# Mutations of a helical minibinder against an EF-Tu-like domain

The target was a translation elongation factor EF-Tu-like domain-containing protein from Actinomycetes, possibly a single domain of a longer chain. Its site comprised a set of strands and two loops, one fairly nonpolar and one rich in arginine.

Target sequence: MGIFSRRPAARDAAGTDGPAGPFRFTVERVFAVPARGVVFTGTVTSGTVRVGQSAQLRLADGPRTVTVEAIDVRRRKRTGAAAGEEAGLYLAGFPAAEIPRVLGHGGAVQDDSALRGTEIVAEP

Starting binder, 92 residues: SEKEEAKLEKLFVKGQKKLLDRKDAFEEENKEELDAMSEKARDEAVAEELKKVLKGMSSKVRKRVLDFLGQFPSYLVGNMYSAVKAVDDANQ

Folding the sequences together gives this model.
Amino acid sequence: MGIFSRRPAARDAAGTDGPAGPFRFTVERVFAVPARGVVFTGTVTSGTVRVGQSAQLRLADGPRTVTVEAIDVRRRKRTGAAAGEEAGLYLAGFPAAEIPRVLGHGGAVQDDSALRGTEIVAEP
Amino acid sequence: SEKEEAKLEKLFVKGQKKLLDRKDAFEEENKEELDAMSEKARDEAVAEELKKVLKGMSSKVRKRVLDFLGQFPSYLVGNMYSAVKAVDDANQ
């Protein structure tokens, strides 16, 4: 399973859903994958992000409530990612149409420049 | 032309879907075997399977797939990028 999968990661059968704790994730790139959806790639800078967690995507025009639907670390589907890990986050609540497009060679291309550096943080 | 670009975009989306669907199916079908491999061996096995799908695409579609994958960090897409690159180079 990779960053192109929209299926949620399997939950740990040994426990309850882990507590939704604080985390911070810094977005490095955002990709609209036409066959799958939008993936936010970057690094967890503090705490642990988990599948199913509600979060704020802190956009320039204000925070957006999103849900972490899937996590990919090193091309594998994970239930969580801890501080220091590079990850791809599939988020519900941010449609692909909201990624700007500009004309380039071979047609319209995505322009994620305004989204780079965006923080994703746990809902309080 | 605009018509030609729109047609290529549709073929690209269809080809991308086929590629990703095959990757997901292959990884699910072979989960135990792949999970037992090193990361390098796993990436190579996935890449070899994906080459089969890529050989069925036109060179224009493969080039578009290659250009798209080149925007990603290599640690996220390396096995797919390597597979597309290998097929594209072989068919030049």

All structures and binding outcomes here were predictions, with no experimental measurement behind them. Each trial mutated the best binder so far, called the parent sequence, and was compared with it.

## The first helix and the strand face

Trial 1 combined Lys17Glu, Asp21Val and Met37Phe, and predicted binding was about unchanged. In the binder's first helix, Glu17 still lay against target Ala35, while Val21 gave up a salt bridge to target Arg36, suggesting that this bridge was dispensable. Binder Phe37 made no lasting contact. The parent sequence was kept.

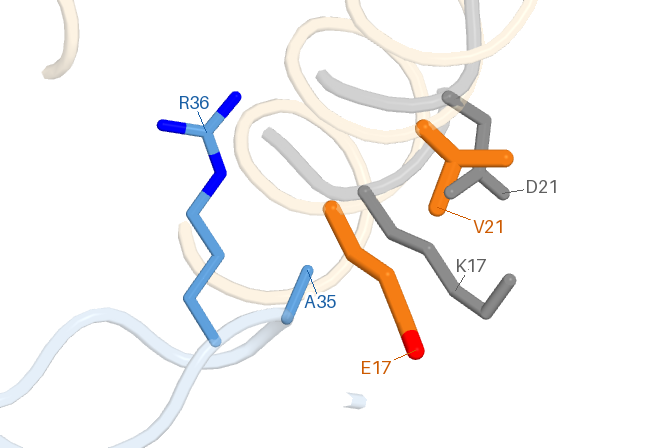
Lys17Glu and Asp21Val near target Ala35 and Arg36, with old side chains gray, new ones orange and target residues blue. Each close-up shows one of several predicted models, with close polar atoms joined by dashes; the discussion ignores those that don't recur across predictions.

Trial 2, with Glu5Gln, Phe68Val and Asn79Asp, gave a better predicted binder and became the parent sequence. Binder Asp79, in the fourth helix, settled against target Arg75, which asparagine had only grazed, plausibly through charge attraction. Binder Val68 lost packing on target Phe4 and Val33, and position 5 stayed off the interface. No mutation could be credited alone.

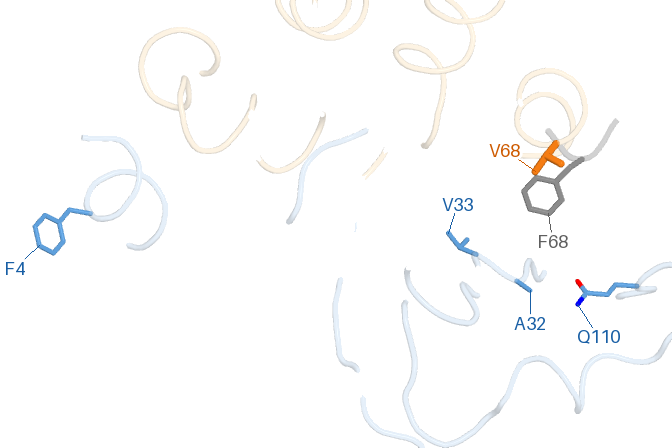
Phe68Val with target Phe4, Ala32 and Val33.

In trial 3, Gln16Leu, Arg42Tyr and Phe72Leu came out behind in the prediction. Binder Leu16 packed against target Pro34, and Tyr42 removed a like charge beside target Arg76. However, binder Leu72 kept target Phe31 but lost Val33, and the binder shifted, separating its Tyr75 and Asp79 from target Arg75.

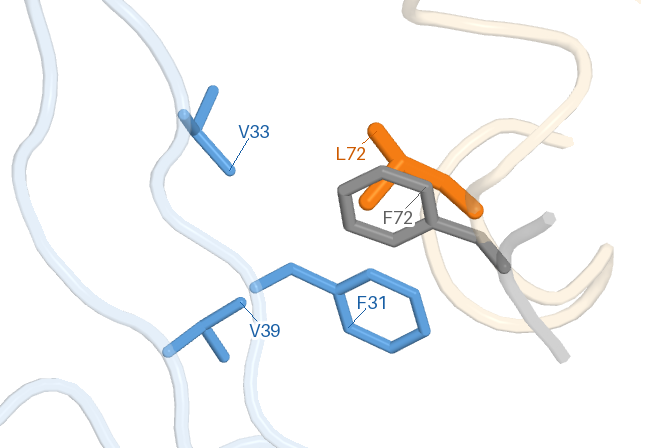
Phe72Leu with target Phe31, Val33 and Val39.

Trial 4 introduced Gln16Tyr, Asp24Trp and Glu32Gly, and the modelled interaction became much weaker. Binder Trp24 traded salt bridges with target Arg36 and Lys77 for packing on Arg36 and Tyr90, while binder Tyr16 reached target Val33. Lost charge pairing may have been costly, and glycine may have loosened the first helix.

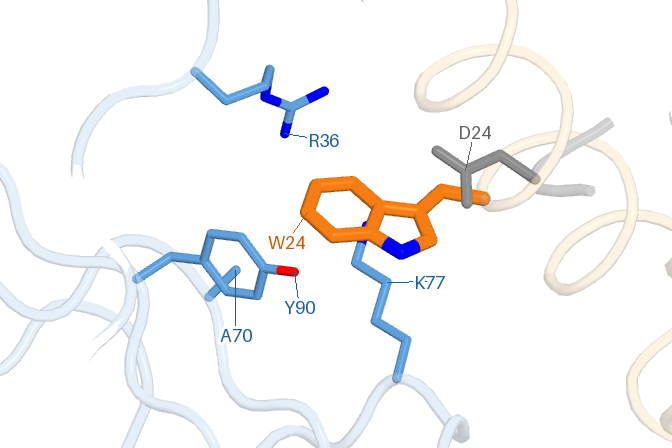
Asp24Trp with target Arg36, Lys77 and Tyr90.

Gly15Ser, Glu28Lys and Tyr75Met, in trial 5, made a far poorer predicted binder. Binder Met75 kept the backbone pairing with target Arg75 and contact with Ala87, but no longer covered target Glu86. The binder moved, breaking hydrogen-bond and ionic links to target Arg36. Positions 15 and 28 had little contact, making loss of the aromatic ring the likelier cause.

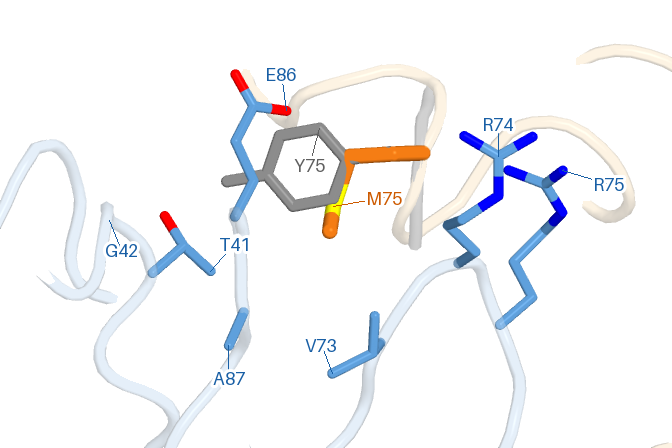
Tyr75Met with target Arg75, Glu86 and Ala87.

Trial 6 paired the reversion Val68Phe with Val77Phe; the variant was expected to be a stronger binder and was carried forward. In the third helix, binder Phe68 covered target Val33 and Pro34, whereas binder Phe77 only brushed the target. In a shifted pose, binder Lys23 and Tyr75 hydrogen-bonded to the target backbone at Arg75 and Gly42, respectively. The larger rings may have seated the binder better.

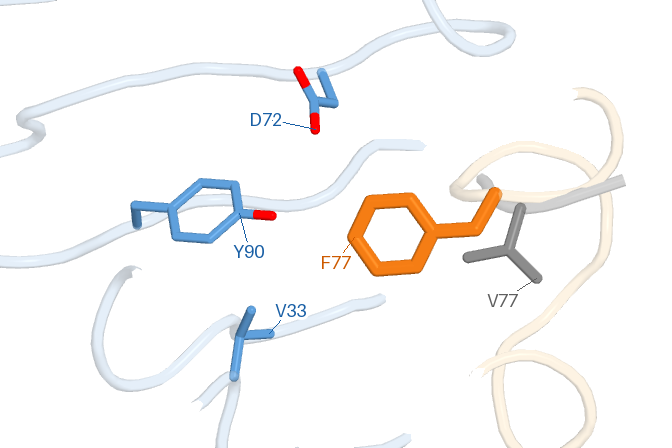
Val77Phe with target Val33, Asp72 and Tyr90.

## The arginine-rich loop and its neighbors

With Lys23Trp, Glu39Gln and Pro73Thr, trial 7 fell far behind in the prediction. The variant could not be placed reliably, so its contacts were unknown. In the parent sequence, Lys23 had bonded to the target backbone, Glu39 had formed salt bridges with target Arg74 and Arg75, and Pro73 had rested on target Phe31 and Thr41.

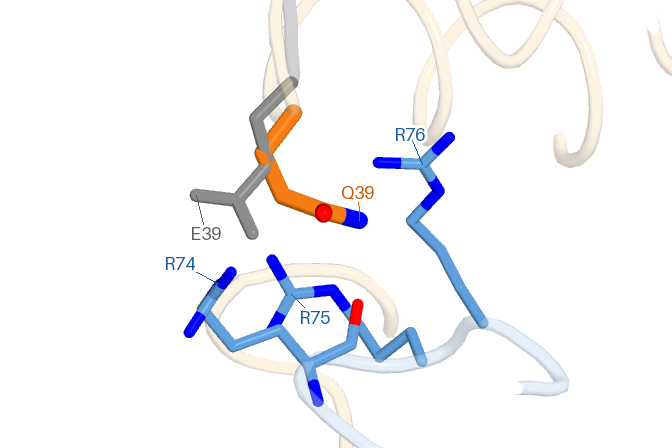
Glu39Gln, laid onto the earlier pose, with target Arg74, Arg75 and Arg76.

Trial 8 tested Phe12Trp, Glu39Asp and Phe77Trp, and a much weaker binder was predicted. In the binder's second helix, the shorter Asp39 paired with target Arg76 instead of Arg74 and Arg75, suggesting that reach mattered as well as charge. Binder Trp77 met target Val33 and binder Trp12 found no partner, while Phe68 and Leu76 of the binder lost target Pro34 and Val39, respectively.

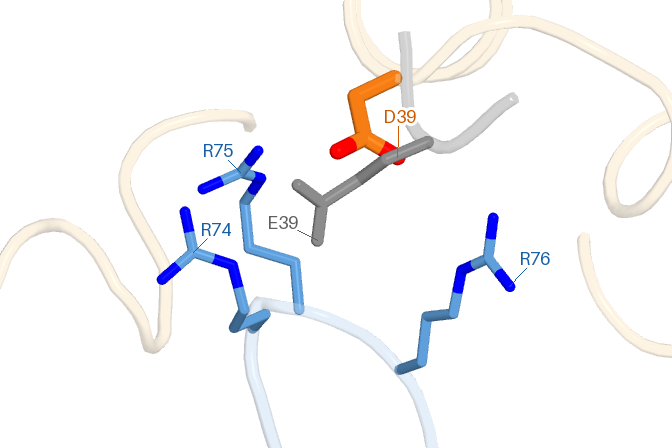
Glu39Asp with target Arg74, Arg75 and Arg76.

Leu20Val, Pro73Tyr and Tyr75Val followed in trial 9 and greatly weakened the modelled interaction. No dependable pose emerged. The mutations removed the leucine lying against target Arg36, the rigid proline on target Phe31 and Thr41, and the tyrosine bonded to target Gly42; any of these losses could have contributed.

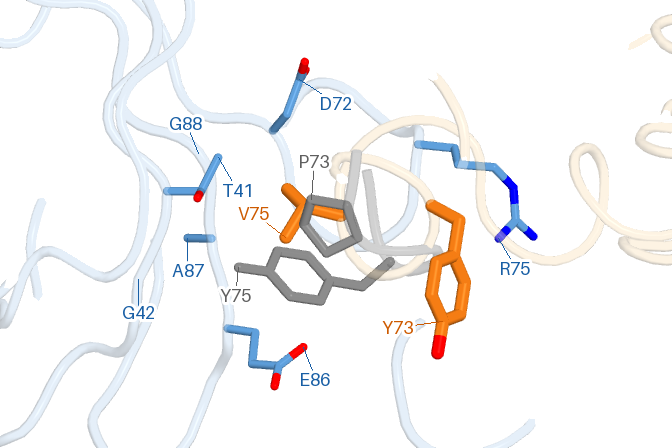
Tyr75Val and Pro73Tyr with target Thr41, Gly42, Glu86 and Ala87.

Trial 10 brought Lys23Ser, Asp35Glu and Ser74Trp, producing a much poorer predicted binder. Binder Ser23 lost the hydrogen bond to the backbone of target Arg75, and binder Glu35 lost the salt bridge to target Arg76 despite keeping its charge. The tryptophan scarcely met the target. A new bridge from binder Asp79 to target Arg75 apparently did not compensate.

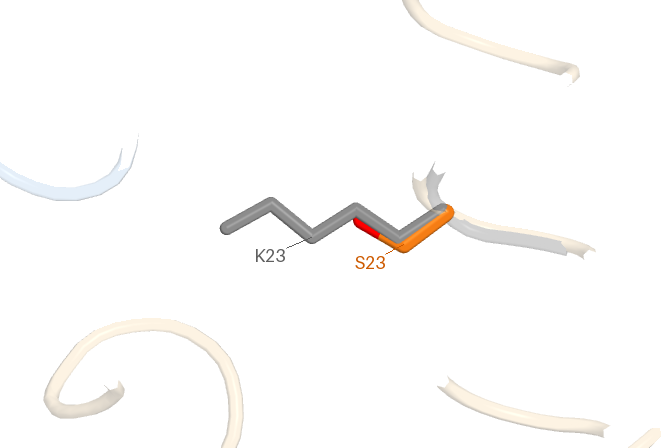
Lys23Ser, with the old binder laid onto the new pose and no target residue close enough to draw.

In trial 11, Gln16Leu with Lys23Ser was expected to bind more weakly. Binder Leu16 kept target Pro34 but lost Ala35, and binder Ser23 bonded to the side chain of target Arg75 instead of its backbone. That arginine lost its salt bridges to binder Glu39 and Asp43 and its backbone pairing with binder Tyr75, suggesting an interdependent network.

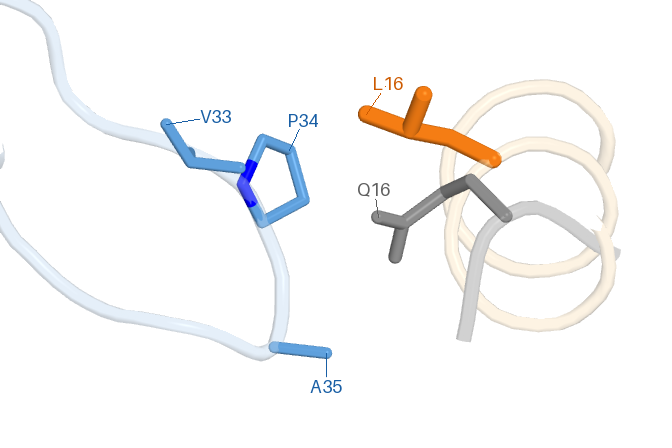
Gln16Leu with target Val33, Pro34 and Ala35.

## The fourth helix and the loop preceding it

Trial 12 combined Phe72Ile, Ser74Gln and Asp89Glu, came out ahead in the prediction and supplied the next parent sequence. Binder Ile72 kept target Phe31 but lost Val33, as leucine had in trial 3, so that loss alone probably did not explain the earlier result. The backbone of binder Gln74 hydrogen-bonded to target Arg75, and binder Leu76 gained target Gly88, perhaps reflecting a closer fit of the fourth helix. Position 89 stayed off the interface.

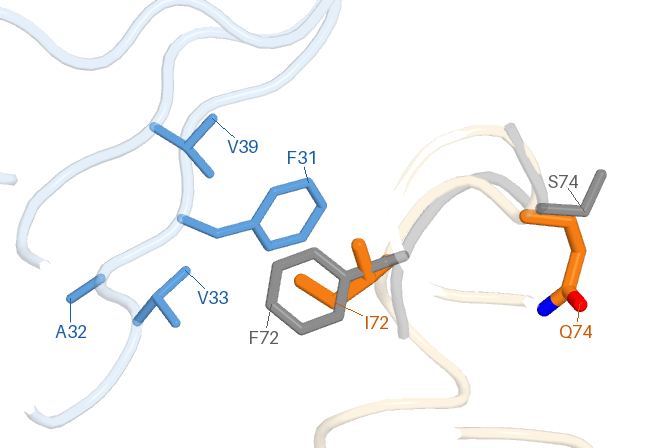
Phe72Ile and Ser74Gln with target Phe31, Val33 and Val39.

Phe12Tyr, Glu39Lys and Asp79Glu made trial 13 a far poorer predicted binder, with no trustworthy pose. Previously, binder Phe12 and Asp79 had packed against target Pro34 and Arg75, respectively. Lysine put a positive charge where glutamate had paired with target Arg74 and Arg75, so repulsion was a plausible, though unisolated, cause.

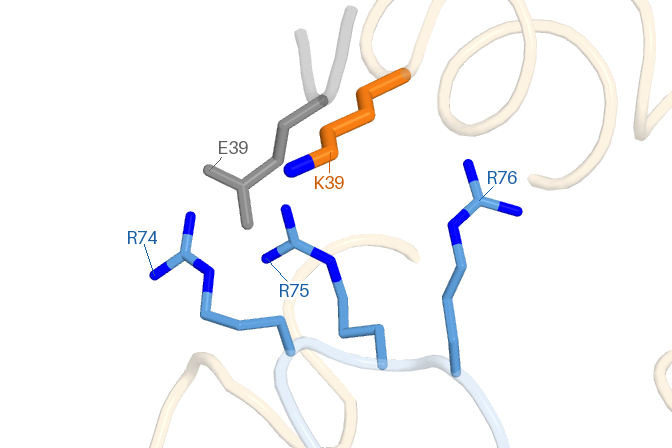
Glu39Lys with target Arg74, Arg75 and Arg76.

Trial 14 carried Phe68Val, Gln71Ser and Phe77Leu, and the modelled interaction weakened sharply, leaving the placement uncertain. Both phenylalanines had by then been resting on target Val33, whereas binder Gln71 had been marginal. Because valine at position 68 had been tolerated in trial 2, any cost it carried probably depended on the surrounding residues and pose.

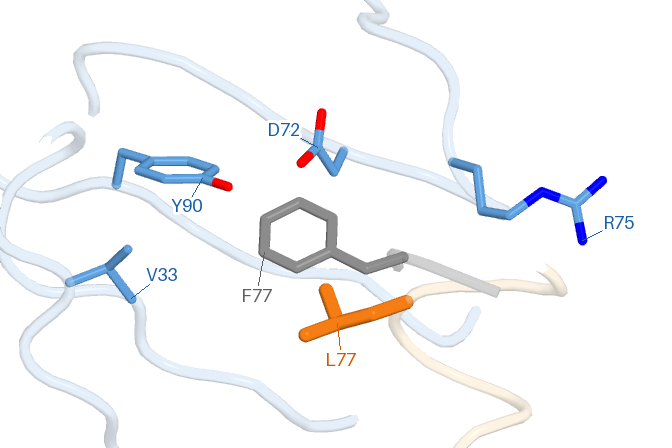
Phe77Leu with target Val33, Asp72 and Tyr90.

Ser1Gly and Asp79Asn, in trial 15, left the prediction about level and were not retained. Position 1 made no stable contact, and binder Asn79 lay against target Arg75 just as aspartate had. A negative charge there thus appeared unnecessary in this background, qualifying the interpretation of trial 2.

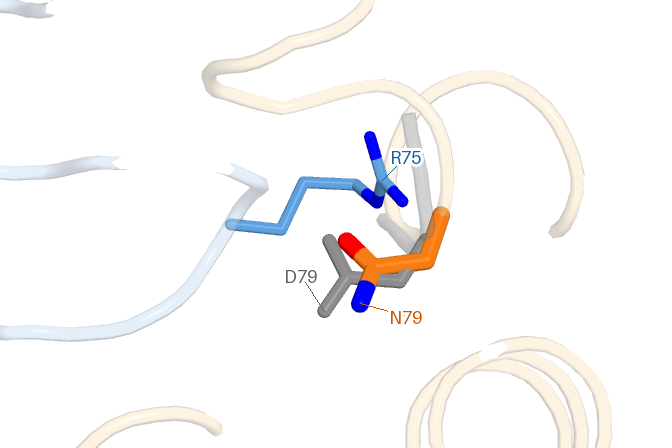
Asp79Asn with target Arg75.

Trial 16 examined Gln16His and Leu76Phe, which came out far behind in the prediction. Binder His16 still met target Pro34, and binder Phe76 added target Tyr90 to leucine's contacts with Val39, Asp72 and Gly88. Yet binder Lys23 lost its bond to target Arg75, and binder Pro73 left target Thr41. The bulkier ring may have displaced its neighbors.

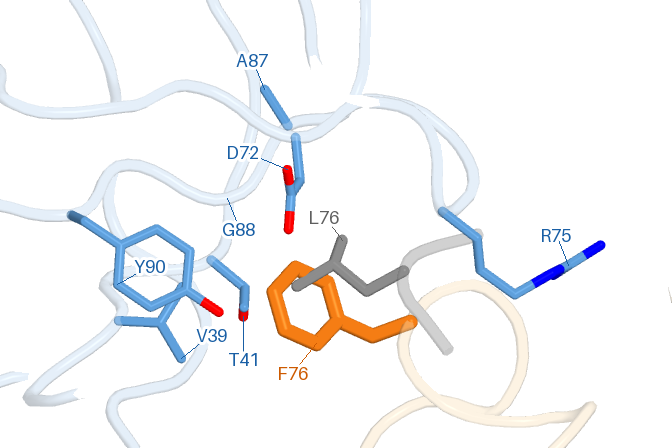
Leu76Phe with target Val39, Asp72, Gly88 and Tyr90.

## Aromatic contacts and the flanking loops

After Leu20Phe and Phe77Tyr in trial 17, predicted binding was essentially the same, and the parent sequence stood. Binder Phe20 extended from target Arg36 to Val33 and Ala35, while binder Tyr77 kept target Val33 and hydrogen-bonded to target Tyr90. Binder Phe12 lost target Pro34, possibly offsetting these gains.

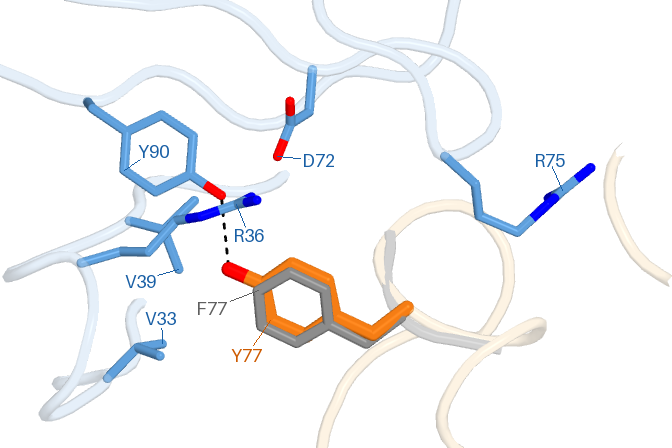
Phe77Tyr with target Val33, Asp72 and Tyr90.

Trial 18, with Glu39Tyr and Tyr75Phe, was expected to be a weaker binder. Binder Tyr39 replaced salt bridges with packing against target Arg74 and Arg76. Binder Phe75 touched more of the strands but, lacking a hydroxyl, lost the bond to the backbone of target Gly42. Added packing seemed a poor substitute for these polar interactions.

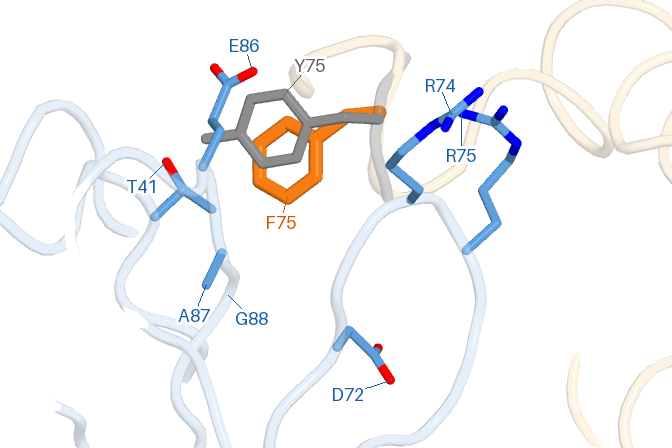
Tyr75Phe with target Thr41, Glu86, Ala87 and Gly88.

In trial 19, Phe12Ile, Gln16Met and Glu39Asp weakened the modelled interaction. Binder Met16 stayed on target Pro34, but binder Ile12 and Val13 did not. Binder Asp39 bridged target Arg74 and Arg76 and again missed Arg75, consistent with a preference for the longer acid.

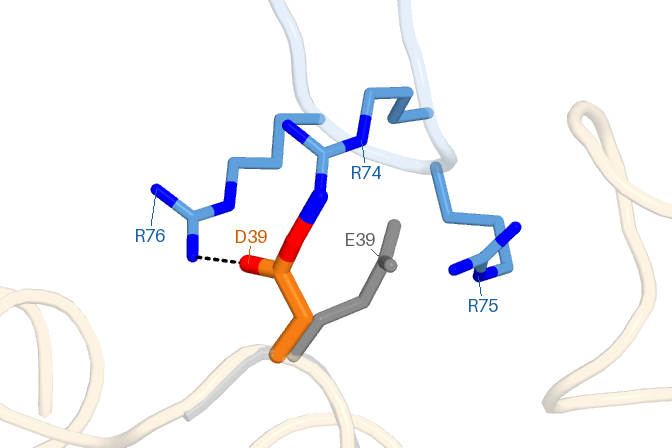
Glu39Asp beside target Arg74, Arg75 and Arg76.

## The whole interface

The best design came from trial 12 and was a far better predicted binder than the start, with a confidently modelled interface. It carried Glu5Gln, Phe72Ile, Ser74Gln, Val77Phe, Asn79Asp and Asp89Glu.

Final sequence: SEKEQAKLEKLFVKGQKKLLDRKDAFEEENKEELDAMSEKARDEAVAEELKKVLKGMSSKVRKRVLDFLGQIPQYLFGDMYSAVKAVDEANQ

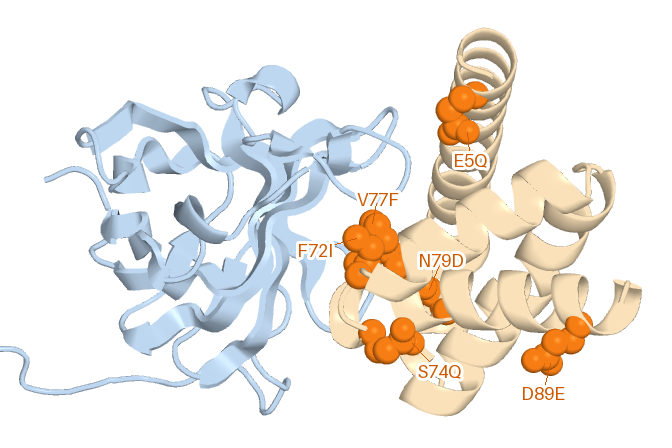
The final complex, with the target pale blue, the binder pale orange and side chains that differ from the start as orange spheres.

The predictions favored a nonpolar center bordered by acids, although grouped mutations left individual roles inferential. At the center, binder Ile72 and Pro73 covered target Phe31, binder Phe68 and Phe77 covered target Val33, and binder Leu76 fitted against target Val39 and Gly88. Binder Tyr75 supplied a ring for packing and a hydroxyl for the target backbone, while binder Phe12, Val13 and Gln16 lined target Pro34.

Around this center, the models favored binder Asp24, Asp35, Glu39 and Asp43 facing the target's basic residues, with binder Lys23 reaching the backbone of target Arg75. Tyrosine at binder position 77 and asparagine at 79 appeared acceptable. The predictions argued against shortening, neutralizing or reversing the acid at binder position 39, replacing binder Pro73 or Tyr75, enlarging binder Leu76, or gaining packing at the expense of the polar network around target Arg75.